# Mutations at a minibinder interface with a poppy cyclin-like protein

The target was the cyclin-like domain-containing protein from Papaver somniferum.

Target sequence: MQTEIDEAIRMGLVGCLLQFHIKLKLTTEVIFLAVHILDQYLSVNLVAGKEFPLVGLTALVLAGKYEEDSGIPVGDYVNVAEGVYSKKQILDMEKLILRKLGWTLAIPTTYHFLVRFIKAAEADKEMENTIIYFAKSGLMQ

Starting binder sequence: SSAALVIEFLMTLAVLKILQQDHNGKLDLRGVTRAIDKLAKANKDGDLDGMIEAIDEFKQIIEDYVKASDAADDN

Backbone model:
Amino acid sequence: MQTEIDEAIRMGLVGCLLQFHIKLKLTTEVIFLAVHILDQYLSVNLVAGKEFPLVGLTALVLAGKYEEDSGIPVGDYVNVAEGVYSKKQILDMEKLILRKLGWTLAIPTTYHFLVRFIKAAEADKEMENTIIYFAKSGLMQ
Amino acid sequence: SSAALVIEFLMTLAVLKILQQDHNGKLDLRGVTRAIDKLAKANKDGDLDGMIEAIDEFKQIIEDYVKASDAADDN
Repeated sequence: MQTEIDEAIRMGLVGCLLQFHIKLKLTTEVIFLAVHILDQYLSVNLVAGKEFPLVGLTALVLAGKYEEDSGIPVGDYVNVAEGVYSKKQILDMEKLILRKLGWTLAIPTTYHFLVRFIKAAEADKEMENTIIYFAKSGLMQ
Repeated sequence: SSAALVIEFLMTLAVLKILQQDHNGKLDLRGVTRAIDKLAKANKDGDLDGMIEAIDEFKQIIEDYVKASDAADDN
């Protein structure tokens, strides 16, 4: 599917994301999720080589938002990438990636991740109770 | 399976949370409530098609939120 992204180019980008995640003090879970999001996007969308670093950086932003409750501002990602991409470029790519993935992330969740989701979503008690009920029902099946 | 559909809904909710951090859209909160209630009823009834419909309704609310955010970003 990809004609411009081979394994060497992909591993080079992953190396950059590792440096960024260290500088931003993001957890190891964030980098693994970022690579997962990147690979999901590459599997369903052709990415030009010149766009590849922006896609990778944005995947890291998405992973950080997912794993870190009210975490690193997008401006810090702009700074760690030395301003090569603007905040607007990152946020536009964020919408594009999520739209192409169907407004969901295909990541299995366990009960432990569910509790984290409820907290990160800032769900009120009624929504929280509904979500917990659904999760428990799914686990019991 | 119904469990997989519940997980998909929860992941879709996480996506909305991510989008709300830095985008200024307009959320149809009544629509979200209706989608959740529809999902709950369909799940209780074993109605997988109804669950899929509820998730699709929620995804449309997210799409509309993003479109509203695009309009606000032009300001």

All structures and effects on binding described here were predicted by computation, not measured.

## Helix 1 and its neighbours

Round 1 introduced L10K, where the binder's leucine had rested against target I131. The variant ranked far worse than the starting design, the initial reference. It could not be placed reliably on the target, probably because a charge suited this nonpolar patch poorly.

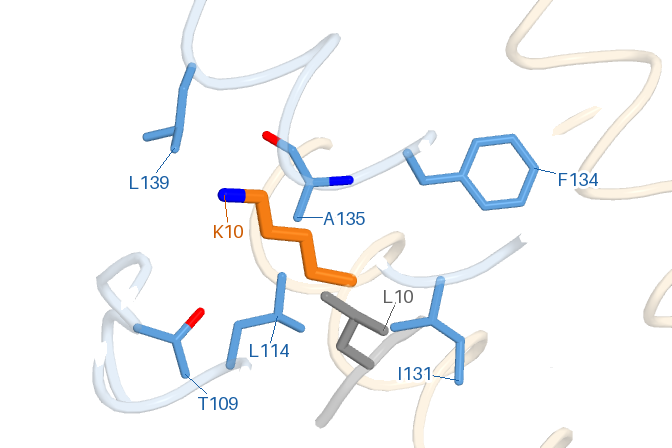
L10K overlaid on the reference pose near target I131, F134 and A135, with the old side chain gray, the new one orange and target residues blue. The close-ups each come from a single predicted structure, whose polar contacts are dashed; the discussion ignores those that don't recur across predictions.

Round 2 tested M11W+T12L+E63R. On the target, the methionine had touched Y66, L105, I107, T109 and F117, the threonine had hydrogen-bonded to T104, and the glutamate had engaged R99 and W103. The combination was predicted to be harmful. Binder W11 shifted to target residues 104–107 and F113, while the T104 hydrogen bond and R99 salt bridge disappeared. Added bulk or lost polar pairing could have been responsible.

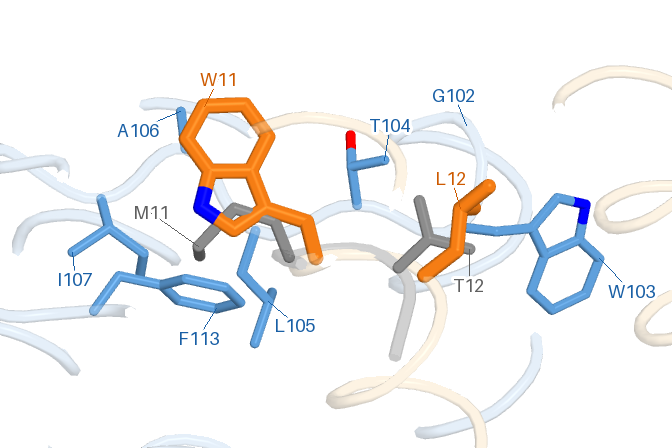
M11W and T12L beside target W103, T104, L105 and F113.

In round 3, M11G+K17R+A40K altered the same methionine, a lysine lying against target A120 and A121, and an alanine touching target F134. This design ranked better and became the reference. Binder G11 formed a backbone-to-backbone hydrogen bond with target L105, perhaps because removing the side chain allowed a closer approach. Binder R17 reached target F113, F117 and the K65 backbone, while the new lysine stayed against F134. Their separate contributions were unresolved.

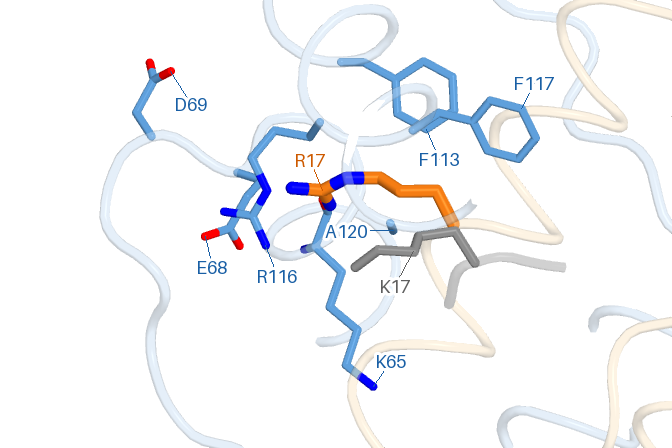
K17R among target K65, F113 and F117.

Round 4 combined T12F+R17K+I36L. The threonine had hydrogen-bonded to target W103 and T104, the arginine had spanned target K65, F113 and F117, and the isoleucine had met target M127 and T130. The result ranked far worse. Binder K17 lacked the contact with target F117 and sat near the like-charged R116, and binder G11 lost its backbone bond. Repulsion, or crowding by the new phenylalanine against target W103 and T104, may have outweighed the leucine's added contact with target I131.

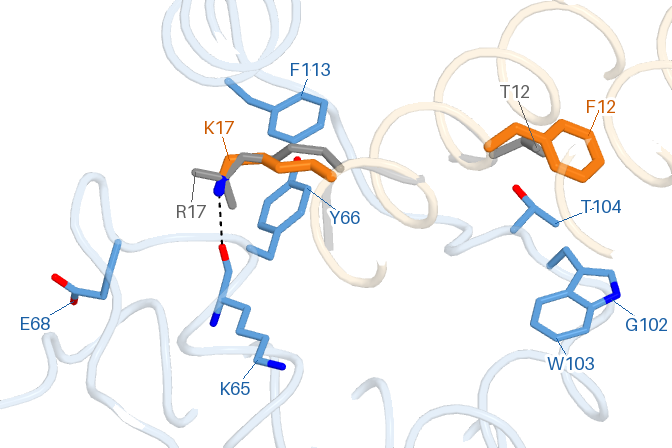
R17K and T12F with target K65, W103, T104 and F113.

Round 5 made A14P+I62F+D70R, replacing an alanine against target Y66 and F113, an isoleucine against target W103, and an aspartate paired with target K95. These mutations were predicted to be very harmful together, and no dependable complex emerged. Proline could have distorted helix 1, and arginine could have repelled K95, but neither was tested alone.

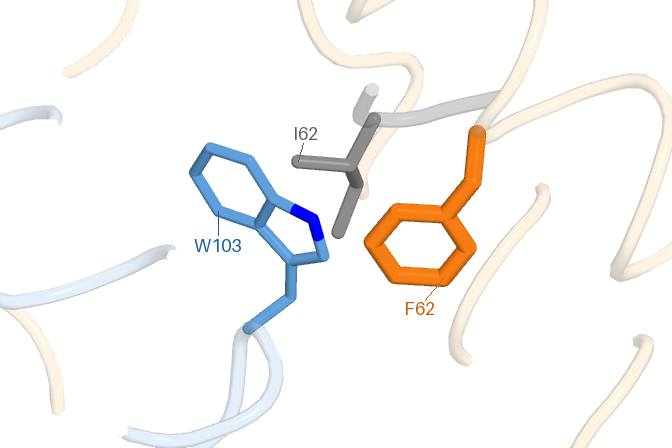
I62F overlaid on the reference pose beside target W103.

With G11M, round 6 restored methionine where the glycine backbone had bonded to target L105. The reversion ranked far worse and left the binding mode uncertain. Although the starting design had accommodated methionine, this background appeared to depend on the close approach that glycine allowed.

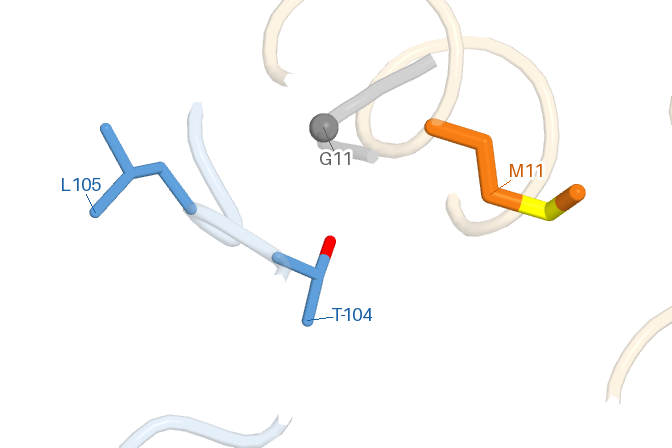
G11M overlaid on the reference pose next to target T104 and L105.

In round 7, V15I enlarged a side chain nestled among target L98, W103, T104 and L105. It ranked worse. Isoleucine kept those partners, but the backbone bond from binder G11 was lost, along with contacts from binder E8 and F9. One extra carbon may have wedged the helix away from a snug site.

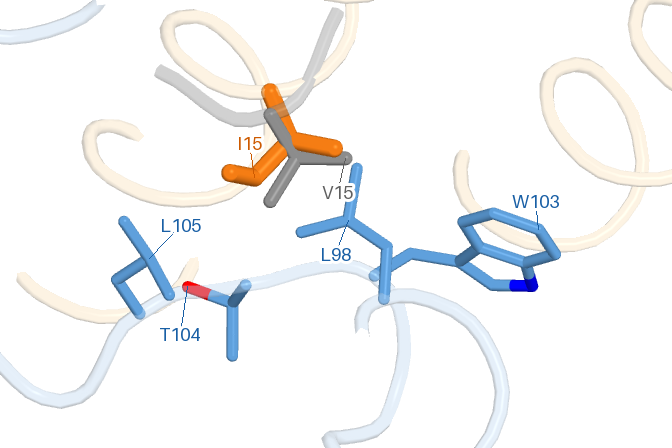
V15I among target L98, W103, T104 and L105.

Round 8 examined Q21M at a glutamine leaning on target K65. The mutation was predicted to be harmless, ranking about level with the reference, and was not retained. Methionine made the same contact, suggesting that either neutral chain could lie along the lysine.

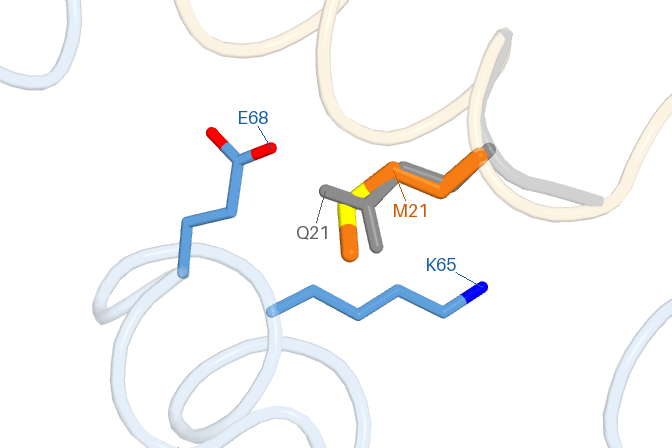
Q21M near target K65 and E68.

Round 9 brought R17Y to the arginine that touched target F113 and F117 and bonded to the K65 backbone. Tyrosine ranked better and was carried forward. It lay against target F113, R116, F117 and A120 and hydrogen-bonded to R116, while binder Q21 now bonded to the K65 backbone. A neutral aromatic ring plausibly suited this mixture of phenylalanines and positive charge better than arginine or lysine.

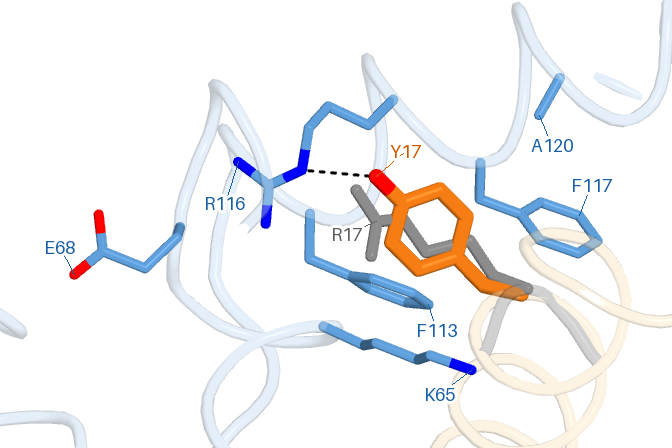
R17Y with target F113, R116, F117 and A120.

## Helix 3 beside target W103

In round 10, E63D shortened a glutamate that had formed a salt bridge with target R99 and both touched and hydrogen-bonded to target W103. The change was predicted to be helpful and entered the reference. Aspartate kept the W103 interactions but lost the salt bridge, and binder T12 traded hydrogen bonds for packing against target T104. These contacts did not explain the gain.

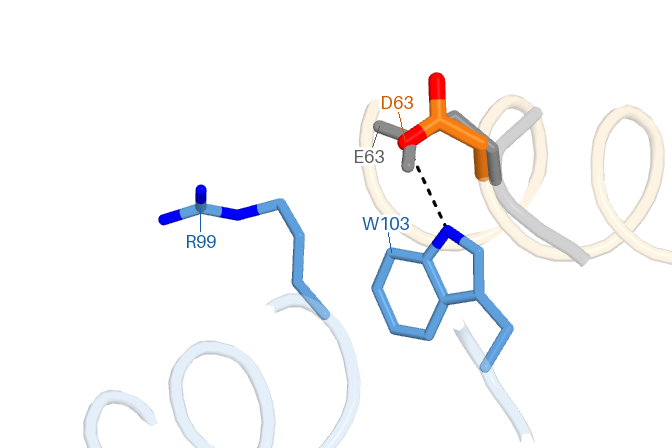
E63D beside target R99 and W103.

## The two ends of helix 1 and surrounding sites

Round 11 tried L10D, with the leucine now resting on target F134 and A135. The variant ranked worse. Aspartate touched target T109 instead, and binder N43 lost a hydrogen bond to target Y133. As with lysine, a charge seemed a poor substitute for hydrophobic contact.

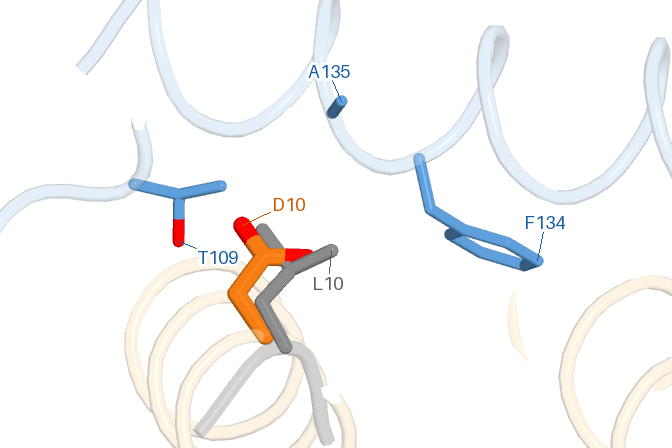
L10D with target T109, F134 and A135.

Round 12 assessed S2Q+Q21E+L29E. Of the original residues, only the glutamine had engaged the target consistently, through packing and a hydrogen bond to the backbone of K65. The set ranked far worse. Binder E21 kept the packing without the bond, binder L13 and Y17 lost contact with target F113, and the other two new residues found no stable partner. Position 21 was a plausible but unisolated cause.

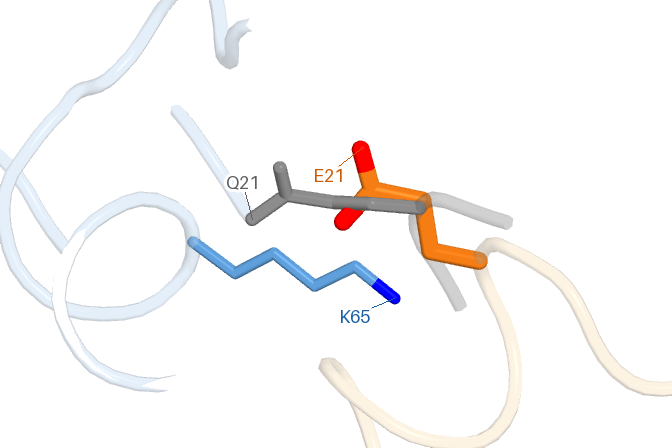
Q21E beside target K65.

Round 13 applied V6A+Q21E+L48E to a valine on target F134, the same glutamine, and a leucine without a lasting target contact. The trio was predicted to be very harmful, and its placement was unreliable. Besides any effect at position 21, alanine may have covered F134 poorly, and a charge at binder position 48 may have disturbed the fold.

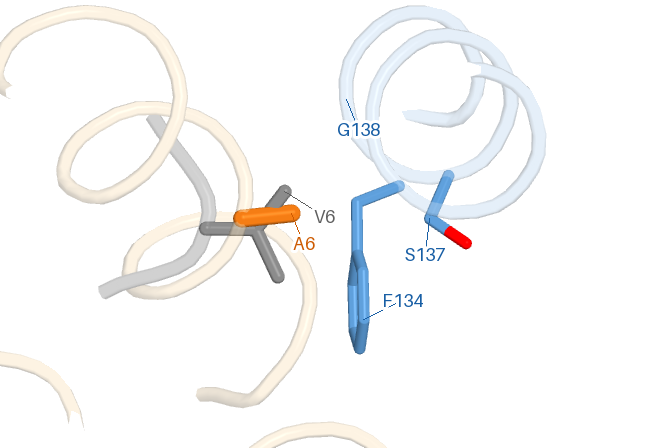
V6A near target F134, S137 and G138.

Round 14 took Q21E alone, replacing the amide bonded to the target K65 backbone. It ranked far worse. That bond vanished, as did the contact between binder L13 and target F113. Glutamate cannot donate a hydrogen bond to a carbonyl, but because methionine had been tolerated in an earlier background, the negative charge probably also mattered. This mutation could account for much of the loss in the previous two rounds.

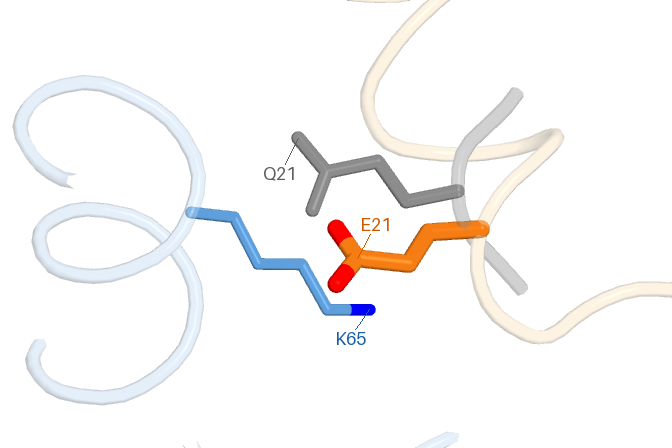
The single mutation Q21E next to target K65.

Round 15 comprised A3V+I18K+K59Y. The alanine had only grazed target Q141, the isoleucine had sat among target L62, K65 and Y66, and the lysine had contacted target W103 and bonded to the G102 backbone. The design ranked far worse, with no credible docked arrangement. Burying a charge at binder position 18 was a likely problem, though the other mutations may have contributed.

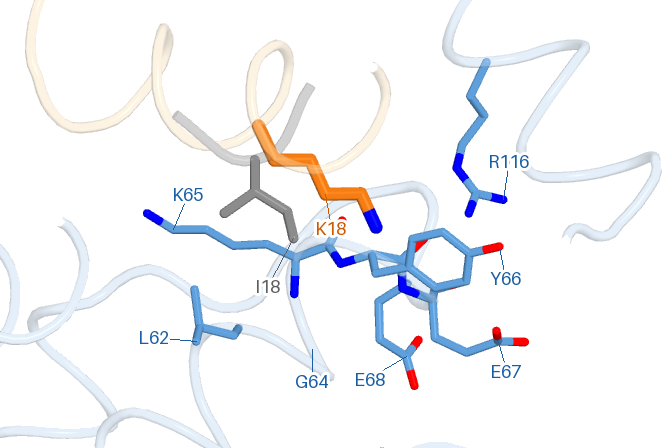
I18K overlaid on the reference pose among target L62, K65 and Y66.

In round 16, E8Y+D22G+D73E changed three acidic residues. The glutamate had contacted target T104, the first aspartate had touched target L91 and paired with K65, and the second had paired with target K95 near D92. The prediction was that they were very harmful together. No trustworthy complex was available to show why, but glycine would have removed a salt bridge and may have loosened helix 1.

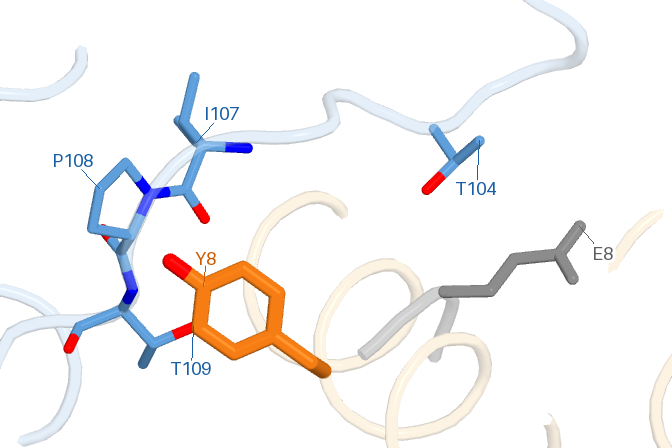
E8Y overlaid on the reference pose near target T104, I107, P108 and T109.

## The whole interface

The best design was the round 10 reference, carrying M11G+K17Y+A40K+E63D. It ranked far better than the start, and its interface was predicted with confidence.

Final binder sequence: SSAALVIEFLGTLAVLYILQQDHNGKLDLRGVTRAIDKLKKANKDGDLDGMIEAIDEFKQIIDDYVKASDAADDN

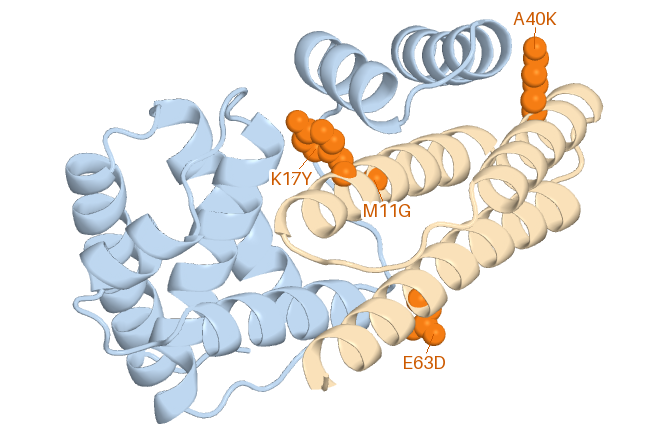
The final complex, with the target pale blue, the binder pale orange and side chains that differ from the start as orange spheres.

The predictions favored a binder whose first helix lay close to the target, with glycine at position 11 against target L105, valine rather than isoleucine at 15, and tyrosine at 17 against target F113, R116 and F117. Nonpolar binder residues V6, F9 and L10 covered target F134, and binder I18 met target L62 and Y66. Beside target K65, the favored design had a neutral side chain at 21 and an acid at 22. On helix 3, binder K59, I62, D63 and V66 surrounded target W103, with aspartate preferred to glutamate at 63, while binder D70 and D73 paired with target K95.

Single mutations argued against either charge at binder position 10, a negative charge at 21, and added bulk at 11 or 15. Proline or glycine elsewhere in helix 1 and lysine at 18 also looked unfavorable, although that evidence came only from combined mutations.